Side-chain substitutions in a minibinder against a DUF3227 protein

The binder covers the edge and one face of a β-sheet, along with the neighbouring loops and part of a helix, on a DUF3227 domain-containing protein from the DPANN group. This surface offers backbone groups for strand pairing and a hydrophobic patch bordered by glutamates. All structures here are predicted, and every outcome comes from scoring their interfaces, not from experiment.

Target sequence: MELKIKIIIEILGSPKEHVEKTINGVMEELEKREIKILKKEVNKPKEVEKFFSTFADVEFECKDWDVLIDICFDFMPSVVEIIEPLELKFEGKKMEELLNDLLAKLHKNSMMMRNLHAENVQMKRELGRENG

Starting binder, 84 residues: SRRERLRRALREILKELEELREKAKKGEATDEEVEEVVSKAFDVMADVVGEDAEFAHPLGFEHGPSAYNKLSSYVAAVEYLLAQ

Here is the predicted structure of the unmutated complex.
């Protein structure tokens, strides 16, 4: 089934040049995914208080919900819009598969967070021993 | 110390953001209230990040689908800085 999707990826940061580099890098990585980009617009950073905000507006086609879910996790868009199809019908089994895939991604991220925390605690102990 | 004051300021703005987010969930947050809390959050985050530090975070500052989603994005940004 062919999906037509619009996403908005928004970056807040500082300084301006870093924000420009970041959004351009994000777009380069997005273009490597199994999608057909139909339209893209990368906006120049604008000053918001003491930070810079930018966004990219992207319309693309993809064949598979798994590809869309991967993009949502990897790029964390602020908005996802399903342009086509206008109506979606899911068998319960298909919805179950999508939810279980999401759960697997959440469990993986949770394990990574716990491992990084353990490494941080270990490094703090080693630095304390070396200083003290 | 300065670090302790900045972290206290981050925790305080986090509480304000979370409280307004609950109001937004009920449809009770005005645009003016959201802009005021966001402006405070920007000031605190700017003090924490500093002028020379590089920072970039994916957030729905302009394009969140609702006040609740936008405030949730600011909560995430403040929590990220608190974890630093």
């Amino acid at each position: 089934m062919e999906l037509k999707i619009k996403i908005i990826i928004e970056i807040l940061g500082s300084p301006k040049e870093h924000v420009e580099k970041t959004i351009n890098g994000v777009m380069e990585e997005l273009e490597k995914r199994e999608i057909k980009i139909l339209k893209k617009e990368v906006n120049k950073p604008k000053e918001v208080e003491k930070f810079f905000s930018t966004f990219a507006d992207v319309e693309f086609e993809c064949k598979d919900w798994d590809v869309l879910i991967d993009i949502c996790f990897d790029f964390m868009p602020s908005v996802v819009e399903i342009i086509e199809p206008l109506e979606l019908k899911f068998e319960g089994k298909k919805m179950e598969e999508l939810l279980n895939d999401l759960l697997a991604k959440l469990h993986k991220n949770s394990m990574m967070m716990r491992n990084l925390h353990a490494e941080n605690v270990q490094m703090k102990r080693e630095l304390g021993r070396e200083n003290g | 110390s300065r670090r302790e004051r900045l972290r206290r300021a981050l925790r305080e703005i986090l509480k304000e953001l979370e409280e307004l987010r609950e109001k937004a969930k009920k449809g009770e947050a005005t645009d003016e209230e959201v802009e005021e809390v966001v402006s405070k959050a920007f000031d605190v985050m700017a003090d924490v990040v500093g002028e020379d530090a590089e920072f970039a975070h994916p957030l729905g500052f302009e394009h969140g689908p609702s006040a609740y989603n936008k405030l949730s994005s600011y909560v995430a940004a403040v929590e990220y800085l608190l974890a630093q």

In the starting model, a short binder strand and the loop after it run along the sheet edge, hydrogen-bonding to target S14, L12 and E10. The binder's second helix lies against the target loop that carries E49, K50 and F51. Each round modifies the best design so far, the incumbent, and is judged against it.

Round 1. F42W, in the binder's second helix, ranks worse than the starting design. The phenylalanine sits against target L12, V48, E49 and F51. With tryptophan the complex cannot be modelled reliably, so there are no new contacts to compare. The indole may simply be too large for the space.

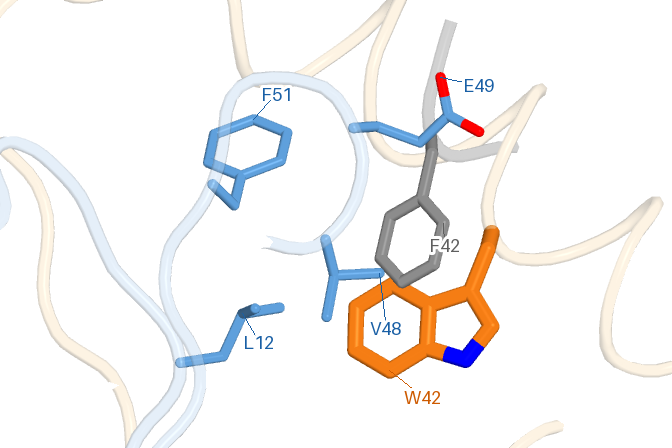
F42W beside target L12, V48, E49 and F51, with the old side chain in gray, the new one in orange and target residues in blue. Each close-up shows one of several predicted models, with close polar atoms joined by dashes; the text counts only contacts that most of the models share.

Round 2. F42L ranks better and becomes the incumbent. Leucine keeps the packing against target E49 and F51 while giving up L12 and V48. A shorter reach does not itself explain an improvement, but a smaller hydrophobic side chain may let the helix settle more comfortably against the target loop.

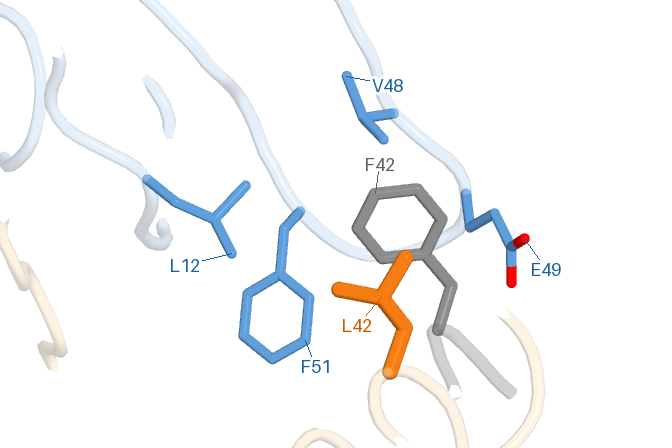
F42L beside target L12, V48, E49 and F51.

Round 3. V49T, further along the same helix, is predicted to be very damaging. Valine rests against target F51, whereas threonine only grazes it. The two side chains have nearly the same shape, so the likely cost is a hydroxyl in place of a methyl group beside the aromatic ring.

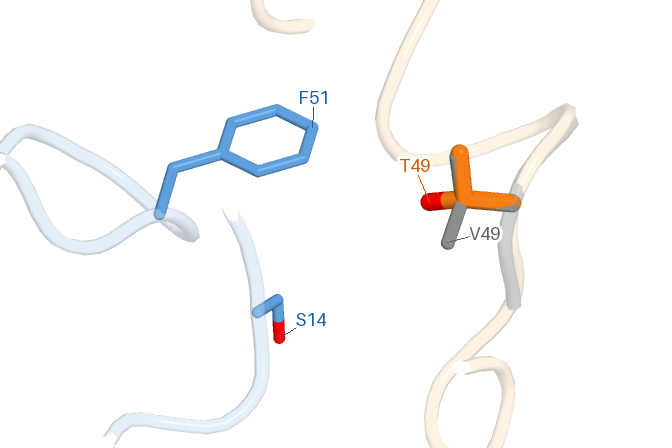
V49T with target S14 and F51.

Round 4. D43P underperforms in silico. It takes a negative charge away from target E49, which the proline scarcely reaches, but the hydrogen bond from binder S39 to that glutamate also disappears. Proline lacks the amide hydrogen that a helix uses to bond to the preceding turn, so it plausibly distorts this stretch of the second helix.

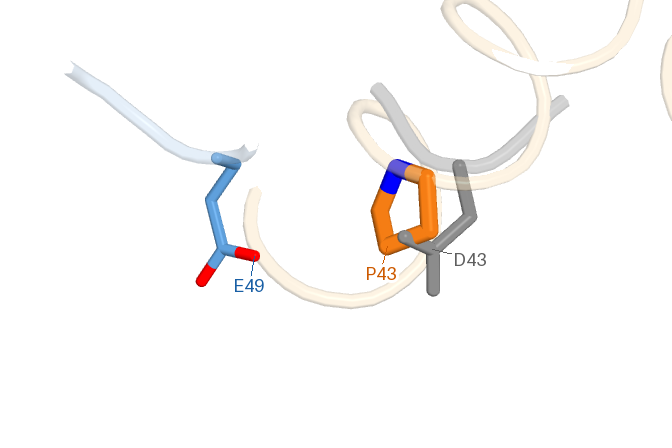
D43P next to target E49.

Round 5. A53G, in the loop leading into the binder's strand, is a predicted gain and joins F42L in the incumbent. Alanine and glycine alike only brush target S14 and P15. The difference appears nearby, where binder F55 recovers the packing against target L12 that it has in the starting model. Glycine's wider range of backbone angles may help the strand seat itself.

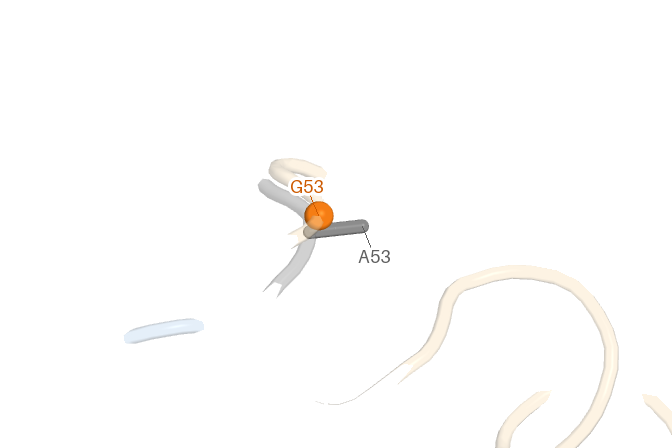
A53G, with no target residue near enough to be drawn.

Round 6. F55T, in the binder's strand, is predicted to be harmful. Threonine preserves the main-chain hydrogen bond with target S14 and the contacts with G13 and F51, but it does not reach L12. Binder Y74 now leans on that leucine, apparently without making up for the missing ring.

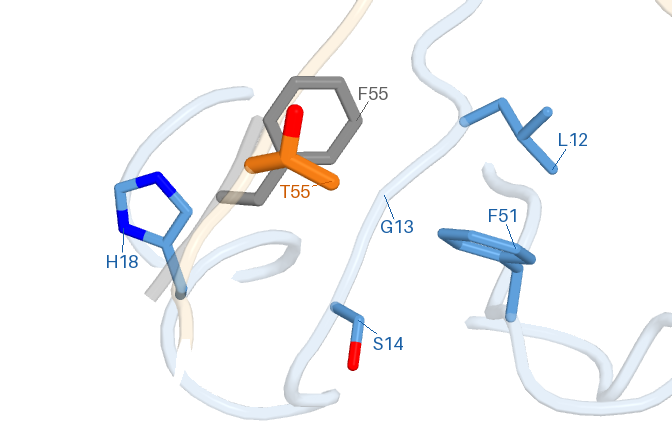
Binder F55T among target L12, G13, S14, H18 and F51.

Round 7. V49F ranks far worse than the incumbent. The new ring still meets target F51, but two hydrogen bonds vanish elsewhere: binder S39 to target E49, and the main-chain bond between binder L59 and target E10. The extra bulk probably pushes the partners apart enough to disturb both helix and strand.

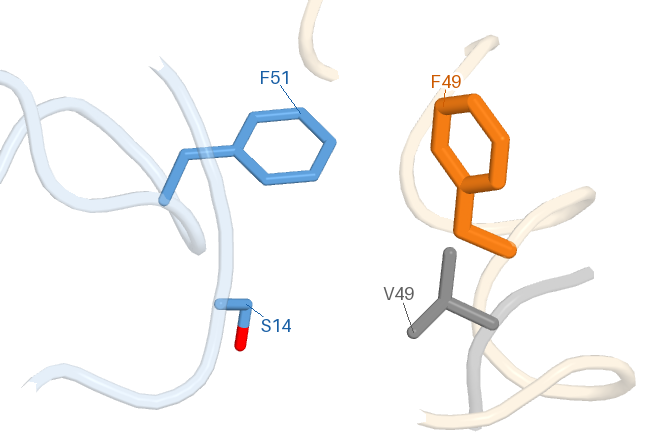
V49F with target S14 and F51.

Round 8. G64R and Q84Y together produce a large predicted loss. The loop glycine hardly meets target S78, while arginine lies against that residue and hydrogen-bonds to its backbone. At the binder's C-terminus, Q84 has a backbone hydrogen bond to target K124, and tyrosine holds no lasting contact. The cost could lie in that lost bond or in the loop's reduced flexibility, and the pair cannot be separated.

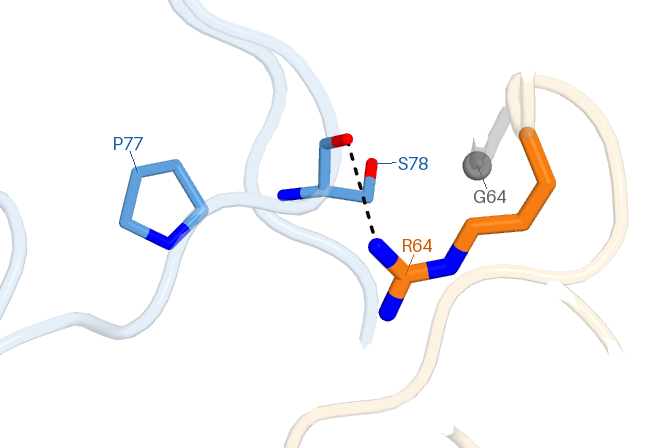
G64R near target P77 and S78.

Round 9. E62K, in the loop after the binder's strand, ranks worse. The glutamate sits close to the equally negative target E10, and lysine removes that apparent repulsion while keeping the backbone hydrogen bond to the same residue. On paper this is favorable, and the contacts do not explain the loss.

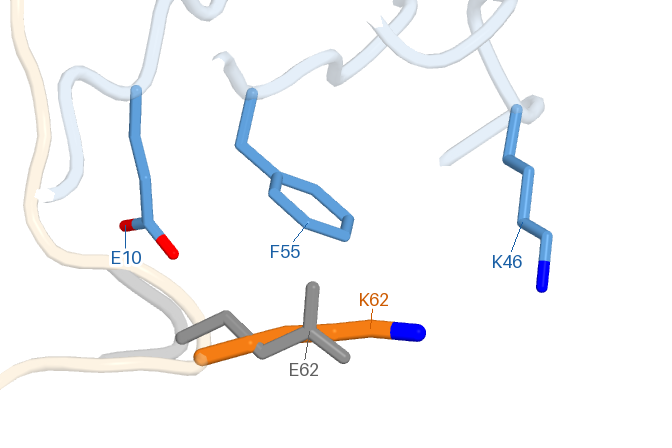
E62K with target E10, K46 and F55.

Round 10. The combination of A56H and Q84T underperforms badly in silico. In the strand, alanine touches target T22, and histidine keeps that contact while adding packing and a hydrogen bond with target H18. However, binder F55 comes away from target L12, and T84 lacks the terminal backbone bond to target K124. The larger residue may lever the strand out of place, though either substitution could be responsible.

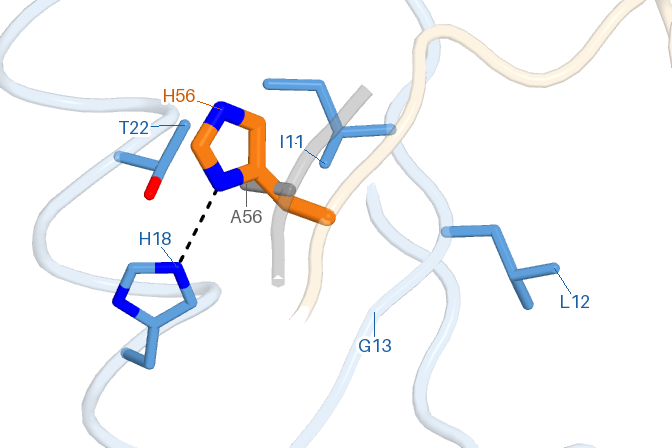
A56H among target I11, L12, G13, H18 and T22.

Round 11. H57N is predicted to be strongly harmful. Both residues pair with target L12 through the main chain of the binder's strand, and binder Y74 even gains a contact with that leucine. Nothing in these contacts accounts for so large a drop, although asparagine's modest preference for β-strands may contribute.

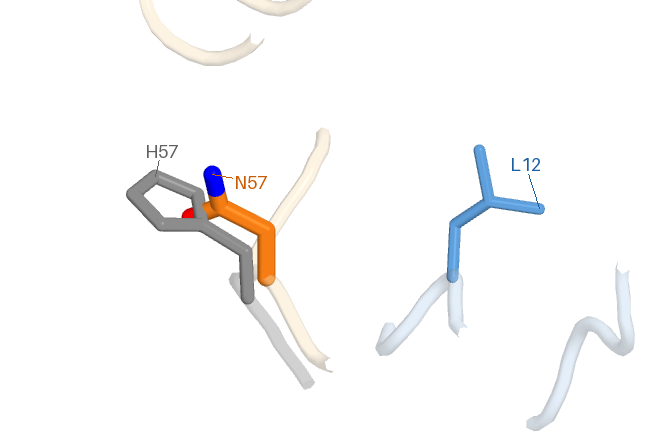
H57N alongside target L12.

Round 12. F55Y in the binder ranks far worse. Tyrosine holds on to target G13 and F51 and to the main-chain bond with S14 but, like threonine, loses L12. Since the only addition is a hydroxyl, the ring seems to occupy a snug, nonpolar site that suits phenylalanine closely.

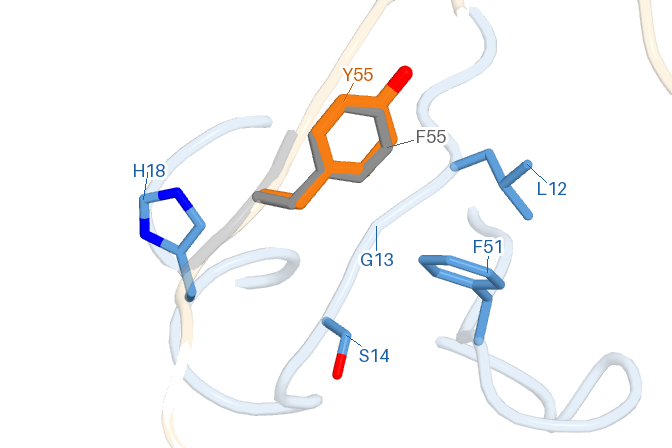
Binder F55Y among target L12, G13, S14, H18 and F51.

Round 13. With D43K, the predicted loss is large. Replacing the aspartate near target E49 might be expected to create a salt bridge, yet the lysine makes only glancing contact. Binder E62 also ceases to sit close to target E10. Two like-charge pairings are thus relieved to no benefit, and the contacts leave the outcome unexplained.

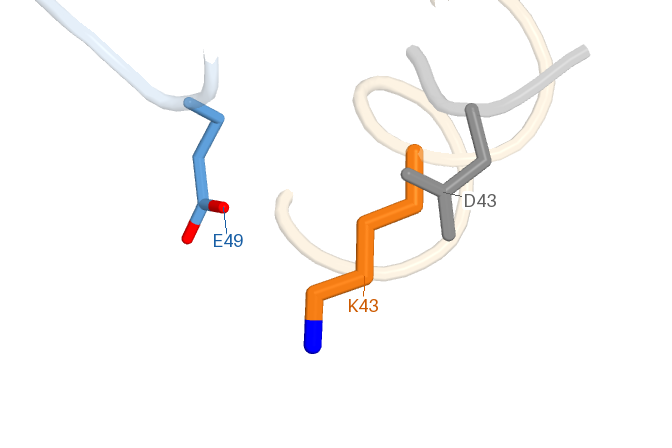
D43K next to target E49.

Round 14. L59K, just past the binder's strand, is predicted to be damaging. The main-chain hydrogen bond with target E10 survives, while the side-chain packing against target L12 does not. The penalty may come from bringing a long, charged side chain, which needs to stay hydrated, to the edge of the hydrophobic patch.

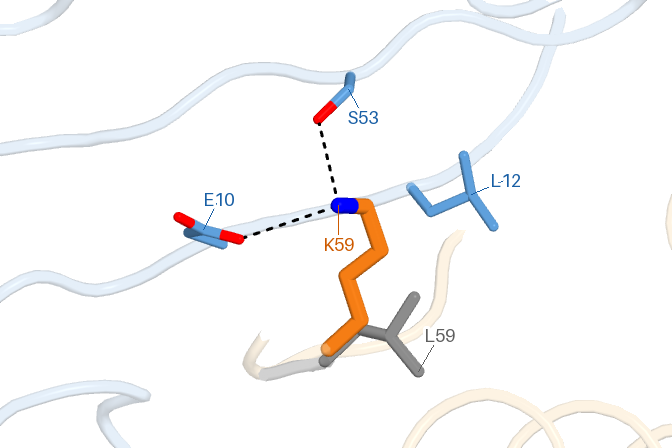
L59K with target E10, L12 and S53.

Round 15. V49M underperforms by a wide margin in silico. Methionine lies against target F51 just as valine does, so the contacts alone give no reason. Taken with the threonine and phenylalanine results, it suggests that this helix position needs a side chain that is both compact and nonpolar.

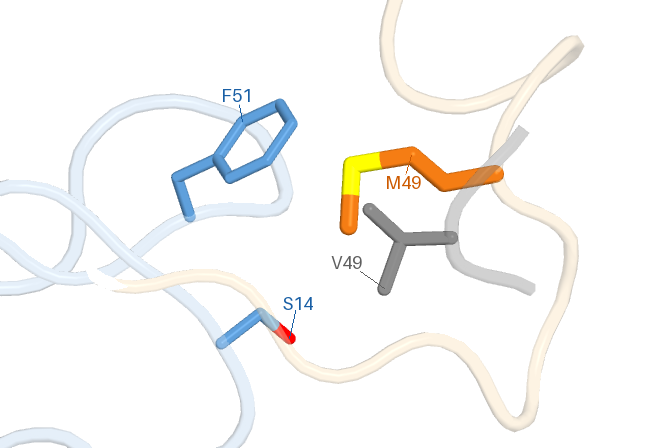
V49M with target S14 and F51.

Round 16. L59G and L82F together outperform the incumbent in silico, and both are carried forward. Glycine keeps the main-chain bond with target E10 and gives up L12, while F82 in the third helix just grazes target K124, where leucine has no lasting contact. Binder E62 leaves the charge of target E10 and settles against target V48, binder Y74 meets target L12, and binder H63 loses target I8. Glycine may let the loop rearrange, but neither substitution is tested alone, so the credit belongs to the pair.

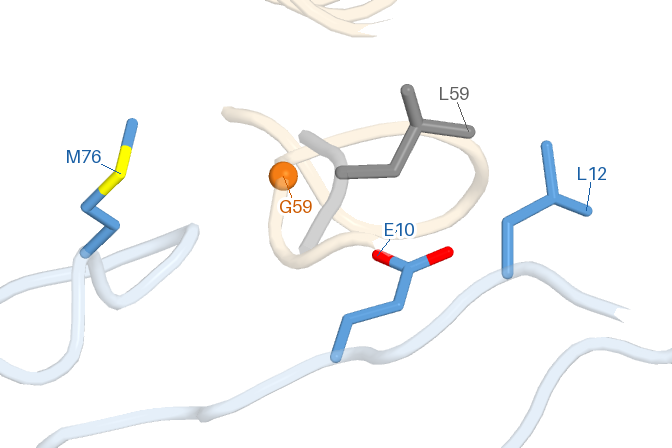
L59G with target E10, L12 and M76.

Round 17. H57E combined with H63G ranks far worse than the new incumbent. Position 57 still pairs with target L12 and position 63 keeps its backbone bond to target E10, but the packing of H63 against target E10 and F55 is gone and the binder shifts on the target. Losing that ring, adding a charge to the strand, or both could be the cause.

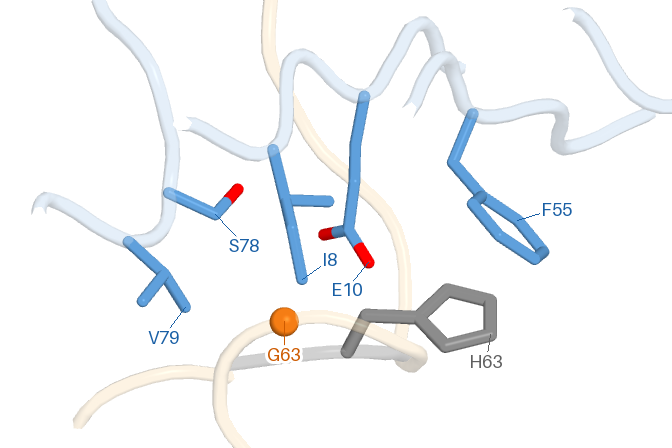
H63G among target I8, E10, F55, S78 and V79.

Round 18. G60Y, in the loop after the strand, is predicted to be very harmful. Tyrosine rests against target S78, which glycine only skims, and binder F61 gains packing against target E10. Binder E62 leaves target V48 for a salt bridge with K46, which puts it back beside the charge of E10. Despite the added contacts, a bulky residue here may force the loop into a less favorable shape.

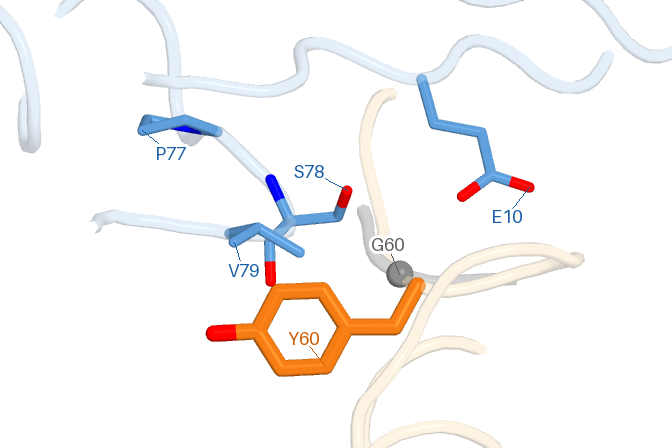
G60Y near target E10, P77, S78 and V79.

The best design overall is the incumbent from round 16, which carries F42L, A53G, L59G and L82F. It ranks far better than the start, and its interface is predicted with confidence.

Final binder: SRRERLRRALREILKELEELREKAKKGEATDEEVEEVVSKALDVMADVVGEDGEFAHPGGFEHGPSAYNKLSSYVAAVEYLFAQ

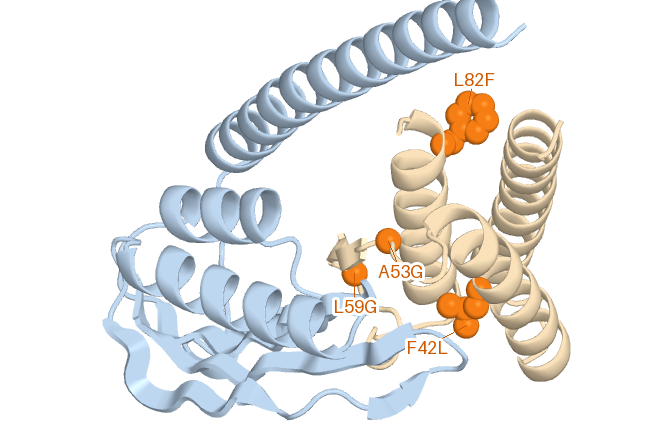
The whole final complex, with the target in pale blue, the binder in pale orange and the side chains that differ from the start as orange spheres.

The predictions favor a binder that pairs with the target's sheet edge and fits closely around target F51 and L12. The pairing runs through the backbones of binder F55, H57 and G59 to target S14, L12 and E10, with further backbone bonds from binder residues 61 to 63 to target E10. Side chains still matter along this stretch. Phenylalanine is preferred at binder position 55, where it spans target L12, G13 and F51, and histidine is preferred over asparagine at 57. Binder A56, H63, G64 and Q84 are sensible to keep, though the evidence for each comes only from paired substitutions.

On the second helix, the models favor hydrophobic residues of the appropriate size, with leucine at 42 and valine at 49 joining M45 and A46 around target F51. Aspartate at 43 ranks above proline and lysine despite its closeness to target E49. In the binder's loops, glycine is favored at 53 and 60, and at 59 when accompanied by F82. The changes to avoid are extra bulk at 42, 49 or 60, a hydroxyl at 49 or 55, and lysine at 43, 59 or 62, however inviting the target's glutamates look. On this surface, the predictions seem to reward close nonpolar fit and loop freedom more than added contacts or charge matching.